An arginine on a β-strand, with leucines close by and a short loop alongside, marks this site on a T9SS type A sorting domain-containing protein from Chryseobacterium. The binder is an antibody Fv. Nothing here is measured: all structures and outcomes are computed predictions.

Target sequence: MENKAYVNANRDGFIISNKNNSNQFEYSILSIDGKEITKGFTNYNKNIDLSKFRKGTYIFRFKNEKGVLESVKIARQ

Starting Fv: VH: EVQLVQSGAEVKKPGASVKVSCKASGYTSTIFYSHWVRQAPGQGLEWIGGINPDDGEAKYRQKFQGRVTMTADTSTSTVYMELSSLRSEDTAVYYCARRDFDERNNMFRLTPDVWGQGTLVTVSS VL: DVQVTQSPSSLSASVGDRVTITCRSSQSLDTFFGDRSLSWYLHKPGKAPQLLIYEASNRASGVPDRFSGSGSGTDFTLTISSLQPEDFATYYCMQAPNSPWTFGQGTKVEIK

Computed backbone of the complex, before any changes:
Amino acid sequence: MENKAYVNANRDGFIISNKNNSNQFEYSILSIDGKEITKGFTNYNKNIDLSKFRKGTYIFRFKNEKGVLESVKIARQ
Amino acid sequence: EVQLVQSGAEVKKPGASVKVSCKASGYTSTIFYSHWVRQAPGQGLEWIGGINPDDGEAKYRQKFQGRVTMTADTSTSTVYMELSSLRSEDTAVYYCARRDFDERNNMFRLTPDVWGQGTLVTVSS
Amino acid sequence: DVQVTQSPSSLSASVGDRVTITCRSSQSLDTFFGDRSLSWYLHKPGKAPQLLIYEASNRASGVPDRFSGSGSGTDFTLTISSLQPEDFATYYCMQAPNSPWTFGQGTKVEIK
Repeated sequence: MENKAYVNANRDGFIISNKNNSNQFEYSILSIDGKEITKGFTNYNKNIDLSKFRKGTYIFRFKNEKGVLESVKIARQ
Repeated sequence: EVQLVQSGAEVKKPGASVKVSCKASGYTSTIFYSHWVRQAPGQGLEWIGGINPDDGEAKYRQKFQGRVTMTADTSTSTVYMELSSLRSEDTAVYYCARRDFDERNNMFRLTPDVWGQGTLVTVSS
Repeated sequence: DVQVTQSPSSLSASVGDRVTITCRSSQSLDTFFGDRSLSWYLHKPGKAPQLLIYEASNRASGVPDRFSGSGSGTDFTLTISSLQPEDFATYYCMQAPNSPWTFGQGTKVEIK
């Protein structure tokens, strides 16, 4: 798969982009110290809302299309 | 490759304070969580606390609450631990440690993988 | 607080022996993805702790194949399949994501 997930960190949220795939995937959001804050399922190309999070840095972990766990640094400003 | 270099050994009297530094060099992420761990003679490893240098928020093990302060200077990639009201049982080797998050490879570990060389703090009358 | 308890506290072994150390957590360490927060460290006097195993079963970079980790939930094991002279050290398990971070009390592996 040549489509790579893109995180668009901002105050409202972010999207994991996938060119021709809006499939559901598993994710969790960790605080920078590694504590799991939330977990669940979402879809590619769907906004993930961060408005309820404290300002700071978080780690977004998700299983990609190949079932491989990826981690992306995200910010709530 | 990241290296953590700590300040040198210190000898202190009971009641004094000590401030140990831990400087990251080499490749560094601008965002990481830093931890302090100690080992007293004949004892195991003991977590003291950690600091998020991004916002300066620190968490301390309850037994150190009120005696420990952790700070960070992101401009120099240095974190500090200050322990006050020293007692003889605070004699230990103090280590800094951190989890690395390598944005180039999207790698994140839940546990510390980079450790400083240790700083011996001796508290004697 | 999450407690982790190691067994045994010490052991004597010879070069070539198989060594098994256990670590038990007071609560499950599993995460949503099943990647566990239990790690194993090797520590020698005068040296920094060395990460051996992370997320219960993954060898850290440069760690020889004789080291393996297993377990999930509350029960974890470090195994050294054929003990070498450089493996005489104290071994610690650690749980990380639950504050405060806690180490096991250590297992000292001594030469017989």

Binder residues carry H: or L: for the heavy or light chain, and target residues, such as that arginine, R61, have no prefix. Numbering is sequential along each chain. Each step modifies the reference, the best design so far.

## Step 1: CDR-H2 and CDR-L1 acids

H:E57D shortens a glutamate salt-bridged to R54, H:A58T alters a neighbor without steady contact, and L:D35I removes the acid paired with R61. Were the binder to take on these changes, the predicted result would be a loss of binding. The variant cannot be placed reliably, so contacts offer no explanation. The starting design remains the reference.

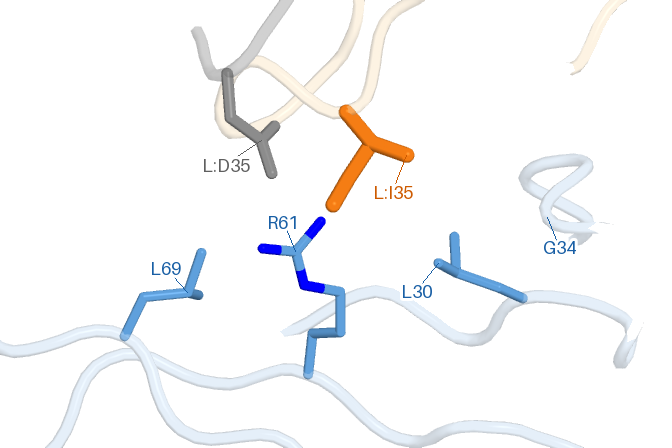
L:D35I laid onto the earlier pose near L30, G34, R61 and L69, with the old side chain gray, the new one orange and target residues blue. Only one of the repeated predictions is pictured each time, with dashes for its possible hydrogen bonds; a bond that most other predictions lack is treated as absent in the text.

## Step 2: Along CDR-H3

H:E103D shortens a residue with no stable contact, H:N106Y enlarges one that grazes E70 and S71, and H:F108V removes the ring resting on I59. In silico, affinity declines relative to the reference, which stays. No dependable pose emerges, though valine may be too small to cover I59.

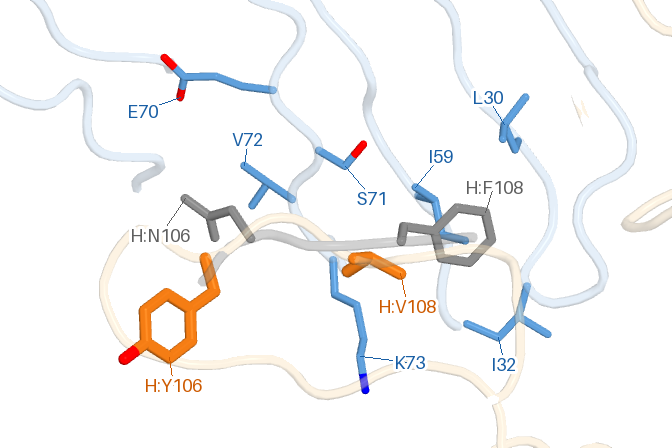
H:F108V and H:N106Y with I59, E70 and S71.

## Step 3: CDR-H1 and CDR-H3

H:Y33N replaces a ring lying against I32 and D33, and H:R99Q replaces a hydrogen-bond donor to the D33 backbone. H:E103L and H:N106Q alter positions with little or no contact. The prediction for this set: weaker binding, so it is dropped. Its placement is uncertain, but a poorer hold on the target loop is plausible.

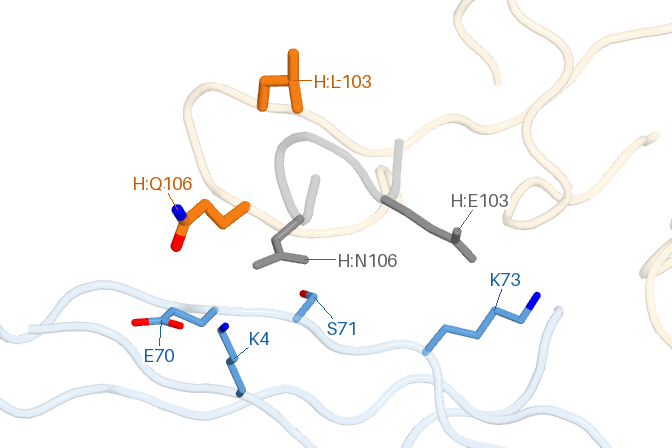
H:N106Q and H:E103L with K4, E70, S71 and K73.

## Step 4: Around G34

H:L110F enlarges a CDR-H3 leucine that only brushes L30, G34 and R61. H:D55S, H:M107I and, in CDR-L1, L:S37R replace residues with no steady partner. The modeled complex suggests that these changes tighten binding, and the variant becomes the reference.

H:F110 now sits against L30, G34 and R61, L:R37 hydrogen-bonds to the G34 backbone, L:P97 also meets G34, and H:I107 grazes S71. Glycine leaves its backbone accessible, so a broad ring and a long donor probably suit this spot, although neither is tested alone.

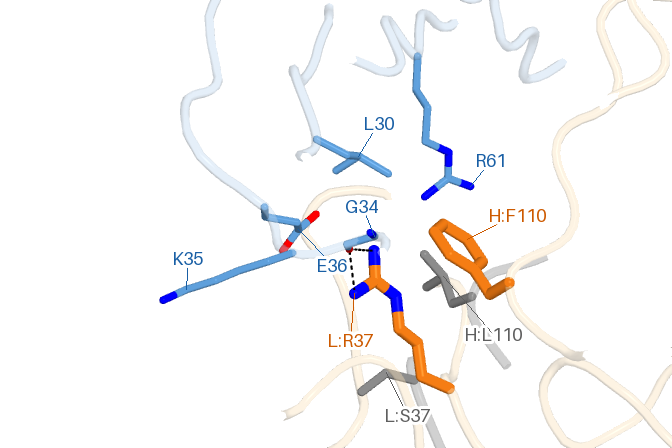
H:L110F and L:S37R with L30, G34 and R61.

## Step 5: Light-chain loops

L:F32G removes a ring touching S28 and K39, at a residue whose backbone bonds to E36. L:R37L removes the donor to G34, and L:P97A trims the CDR-L3 proline against that glycine. Were the binder to adopt them, a large loss of binding would be expected, so the reference stands. The pose is unresolved; losing aromatic surface and a hydrogen bond together is a likely cause.

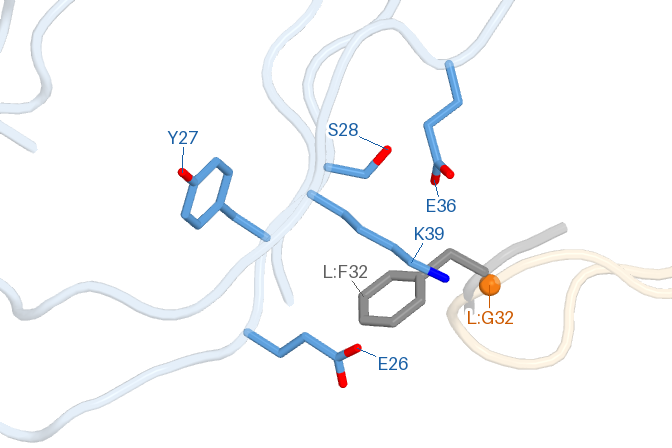
L:F32G with E26, Y27, S28, E36 and K39.

## Step 6: A hydroxyl, an amide and a serine

H:F32Y modifies a CDR-H1 ring contacting I32 and K73, H:S55N alters a residue without steady contact, and L:R37S reverts the arginine bonded to G34. In silico, affinity falls below that of the reference, which is kept. None of the new residues holds a stable contact, so the lost G34 bond, the lost ring packing or both may be responsible.

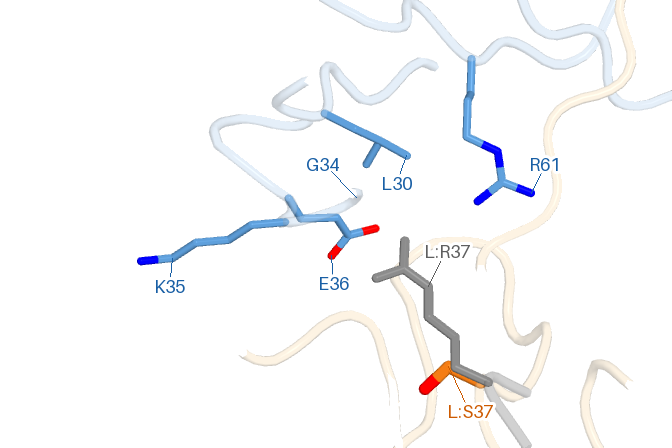
L:R37S with L30, G34, K35, E36 and R61.

## Step 7: Rings beside R61

H:F110E puts an acid where a ring meets L30, G34 and R61. L:F33N replaces a ring nestled among E26, Y27, R61, F62, K63 and L69, and H:N106L alters a residue paired backbone to backbone with S71. The prediction for the three together: much weaker binding, and none is kept. No trustworthy pose results, but small polar groups probably substitute poorly for rings against leucines.

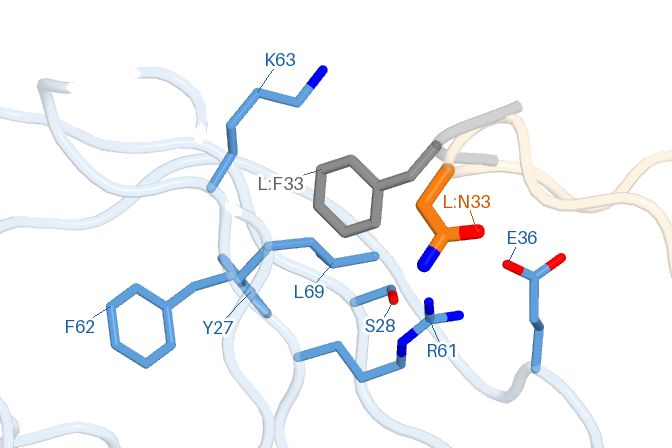
L:F33N laid onto the earlier pose near Y27, R61, F62, K63 and L69.

## Step 8: Polar groups near I32 and R61

H:N52R lengthens a CDR-H2 residue that skims I32, H:F110Y adds a hydroxyl to the ring on L30, G34 and R61, and L:D35N neutralizes the partner of R61. The modeled complex suggests far looser binding, leaving the reference in place. Without a reliable pose, a buried hydroxyl or an ill-fitting arginine is only conjecture.

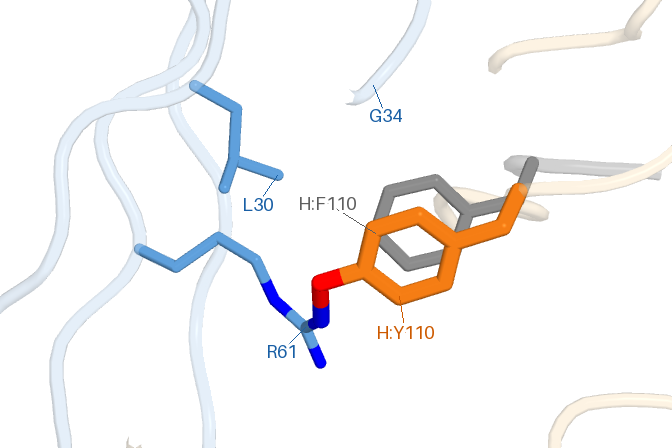
H:F110Y with L30, G34 and R61.

## Step 9: Aspartates in CDR-H2

H:N52D charges the residue skimming I32. H:E57D and, in CDR-L3, L:S99G alter residues with no steady contact in the current reference. Were the binder to take these on, the predicted result would be a large improvement in binding. This is the new reference.

The pose shifts. H:D52 forms a salt bridge with K73 and a hydrogen bond with T57. H:D57 pairs with R54, lies against G56 and bonds to the T57 backbone, while L:G99 grazes D33 and K35. H:Y33 trades D33 for I59 and K73, and the H:I31 backbone bonds to K73, but H:F32 leaves I32 and H:R99 loses its bond to D33. Matching acids to this basic patch probably helps. H:E57D also appears in the losing set of step 1, so its company seems to matter.

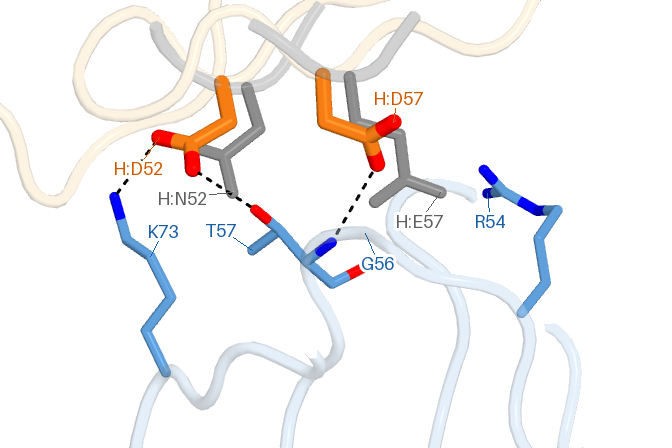
H:E57D and H:N52D with R54, G56, T57 and K73, the old binder laid onto the new pose.

## Step 10: Heavy-chain aromatics

H:Y33T removes the ring spanning I32, T57, I59 and K73, H:I51W enlarges a residue just reaching I32, and H:N106Y alters the backbone partner of S71. In silico, affinity declines, and the reference is unchanged.

H:T33 merely grazes K73, H:W51 gains nothing, and H:Y106 rests on V72 without the S71 bond. H:D52 and H:S55 pick up contacts, but the links from H:I31 to K73, H:K59 to D33 and H:I107 to R61 vanish. The losses apparently outweigh the gains.

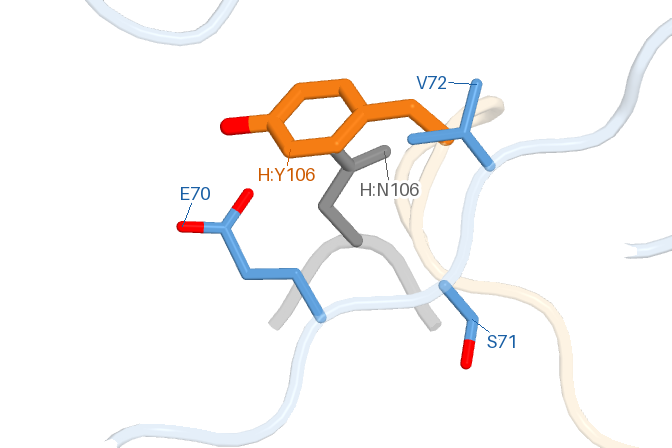
H:N106Y with E70, S71 and V72, the old binder laid onto the new pose.

## Step 11: Side-chain size around I59

H:F108W enlarges a residue that covers I59 and S71 and bonds through its backbone to R61 and S71. H:F110L removes the ring on L30, I32, D33, G34 and I59. L:R37S removes the G34 donor, which sits near the like-charged R61, and L:G99L adds bulk beside D33 and K35. The prediction here: greatly weakened binding, so the set is discarded. The variant has no well-defined pose; its shapes may fit the loop and I59 poorly.

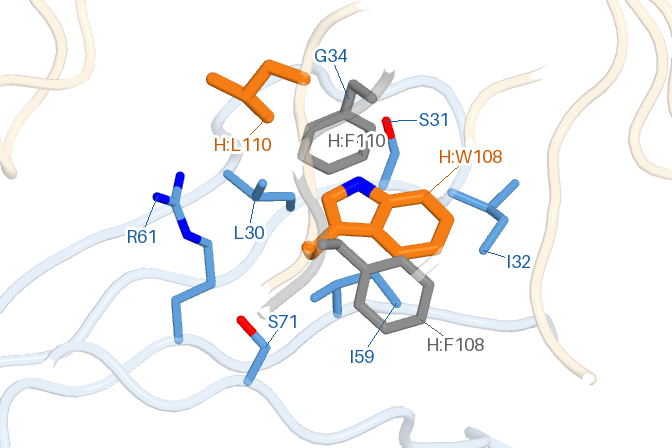
H:F108W and H:F110L with L30, I32, G34, I59, R61 and S71.

## Step 12: A phenylalanine and two threonines

H:Y33F takes the hydroxyl off the ring on I32, T57, I59 and K73. H:A58T alters a residue without steady contact, and L:A96T one lightly touching D33, G34 and K35. The modeled complex suggests tighter binding, and all three enter the reference.

H:F33 and L:T96 keep the same partners, and H:T58 just reaches I32. The contacts do not explain the gain, though phenylalanine may be easier to bury.

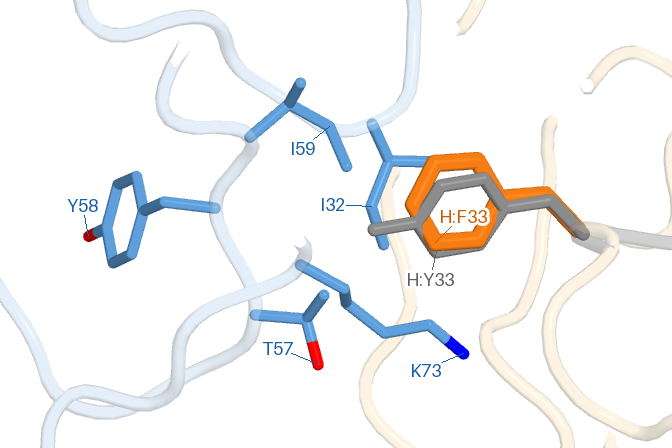
H:Y33F with I32, T57, Y58, I59 and K73.

## Step 13: Partners of K73 and R61

H:D54E lengthens an acid paired with K73, H:F108Y adds a hydroxyl to the ring on I59, S71 and K73, and L:D35I removes the salt bridge to R61. Were the binder to take these on, essentially no change in binding would be expected. The reference stays.

H:E54 and H:Y108 preserve their contacts, L:I35 leans on L69, and H:K59 loses its bonds to S31 and D33. New nonpolar contact may offset the polar losses.

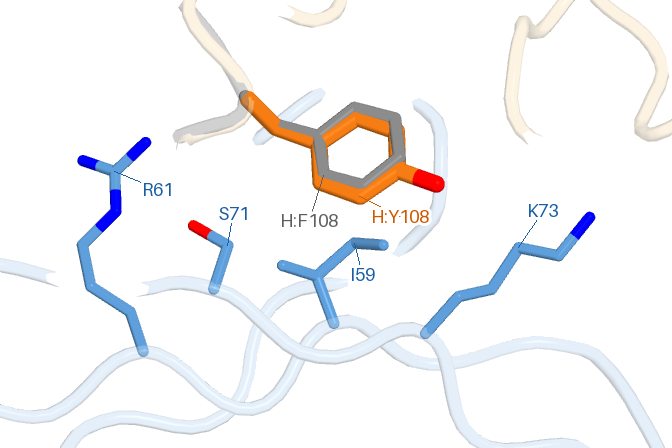
H:F108Y with I59, R61, S71 and K73.

## Step 14: Near T57 and E26

H:D52Y replaces the acid engaging T57 and K73, H:S55G removes a hydroxyl bonded to T57, and L:F32K replaces the ring on E26, Y27 and K39. In silico, affinity drops far below that of the reference, which is retained.

L:K32 keeps those contacts and adds a salt bridge to E26. H:Y52 touches I32 and T57 and hydrogen-bonds to K73, without the charge pairing. H:F101 gains I59, S71 and V72, while H:F33 leaves T57 and K73 and H:W47 leaves D33. Disruption around T57 and K73 seems the likeliest cause.

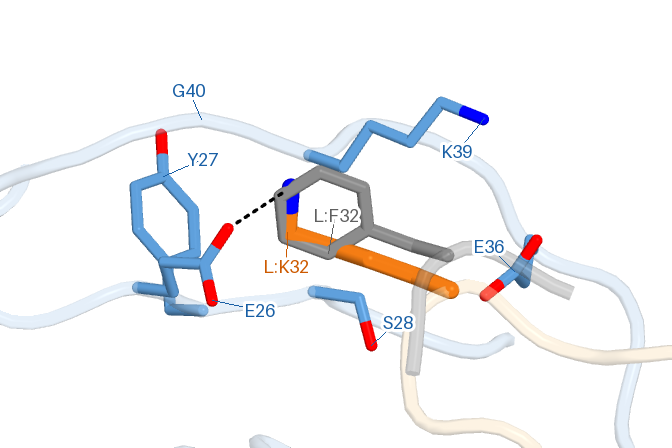
L:F32K with E26, Y27, E36 and K39.

## Step 15: CDR-L1 and CDR-L3

L:D35I removes the acid paired with R61, while L:T96S and L:P97K alter residues at the fringe of G34 and K35. The prediction for this trio: binding stays about as it is, and so the reference holds.

L:I35 again meets L69, and both CDR-L3 residues remain peripheral. The L:G99 backbone gains a bond to D33, whereas H:K59 loses its bonds to S31 and D33 and nears the like-charged R54. These effects may roughly cancel.

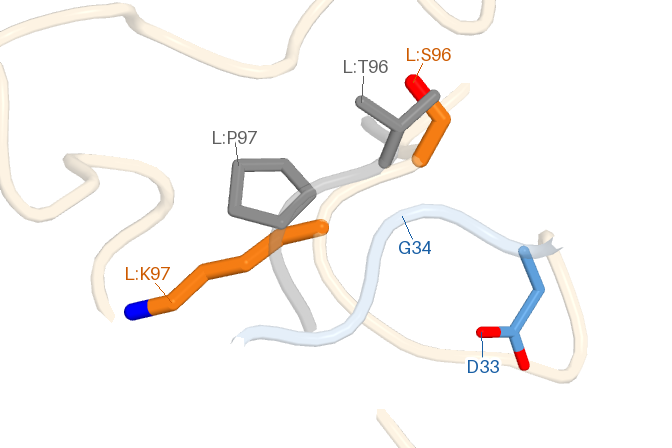
L:P97K and L:T96S with D33 and G34.

## Step 16: Around R61, L69 and D33

H:K59T shortens the lysine engaging S31, I32 and D33, and H:I107V trims a residue against R61 and L69. H:F108Y modifies the ring on I59, S71 and K73, and L:D35Y replaces the acid at R61. The modeled complex suggests much looser binding, so nothing carries forward.

L:Y35 bonds to R61 and touches L69, but H:T59 keeps only packing against D33, and H:V107 hardly reaches its partners. H:Y108 retains just I59, and H:F33 loses T57 and I59. Since H:F108Y is tolerated in step 13, the other changes or the combination are more likely responsible.

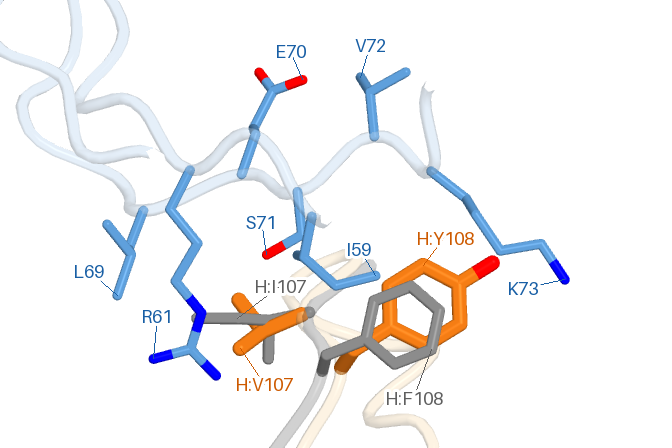
H:F108Y and H:I107V with I59, R61, L69, S71 and K73.

## Step 17: A hydroxyl and two charges

H:F33Y restores the hydroxyl on the ring against I32, T57, I59 and K73. H:S55D charges a residue bonded to T57, and L:P97K one grazing G34, K35 and E36. In silico, affinity declines relative to the reference, which stays.

H:Y33 keeps only I32, H:D55 still bonds to T57, and L:K97 pairs backbones with K35. H:D52 loses packing against K73, and H:D57 against G56. Together with step 12, this suggests a preference for H:F33, though neither step isolates it.

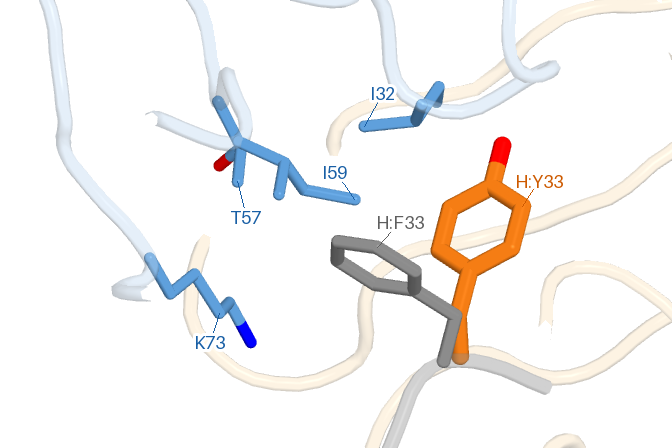
H:F33Y with I32, T57, I59 and K73.

## What the predictions favor

The best design is that of step 12, which carries the changes of steps 4, 9 and 12. It is predicted to bind far better than the start, with moderate confidence in its interface.

Final Fv: VH: EVQLVQSGAEVKKPGASVKVSCKASGYTSTIFFSHWVRQAPGQGLEWIGGIDPDSGDTKYRQKFQGRVTMTADTSTSTVYMELSSLRSEDTAVYYCARRDFDERNNIFRFTPDVWGQGTLVTVSS VL: DVQVTQSPSSLSASVGDRVTITCRSSQSLDTFFGDRRLSWYLHKPGKAPQLLIYEASNRASGVPDRFSGSGSGTDFTLTISSLQPEDFATYYCMQTPNGPWTFGQGTKVEIK

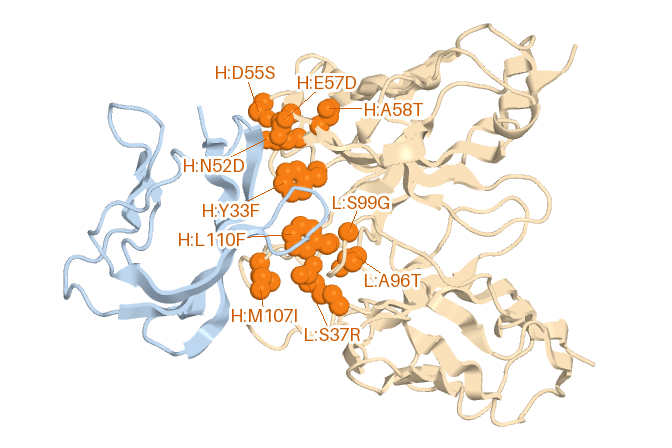
The final complex, with the target pale blue, the binder pale orange and side chains that differ from the start as orange spheres.

The predictions favor phenylalanines across the strands and loop: H:F33, H:F108 and H:F110 around I59, L:F32 by Y27 and K39, and L:F33 by R61 and L69, where H:I107 also rests. Around T57 and K73 they favor short acids and a small hydroxyl, supplied by H:D52, H:D54, H:D57 and H:S55. The loop at D33 and G34 suits long, basic donors, H:K59 and L:R37, while H:N106 and H:F108 hold S71 through backbone bonds.

There appears to be room for glutamate at H:54, isoleucine at L:35, some variation at L:96 and L:97 and, depending on accompanying changes, tyrosine at H:108. The predictions disfavor sets that replace the rings with small or charged side chains, put bulk at H:52, or shorten H:K59 or L:R37. Because every step combines changes, each single-position preference remains an inference.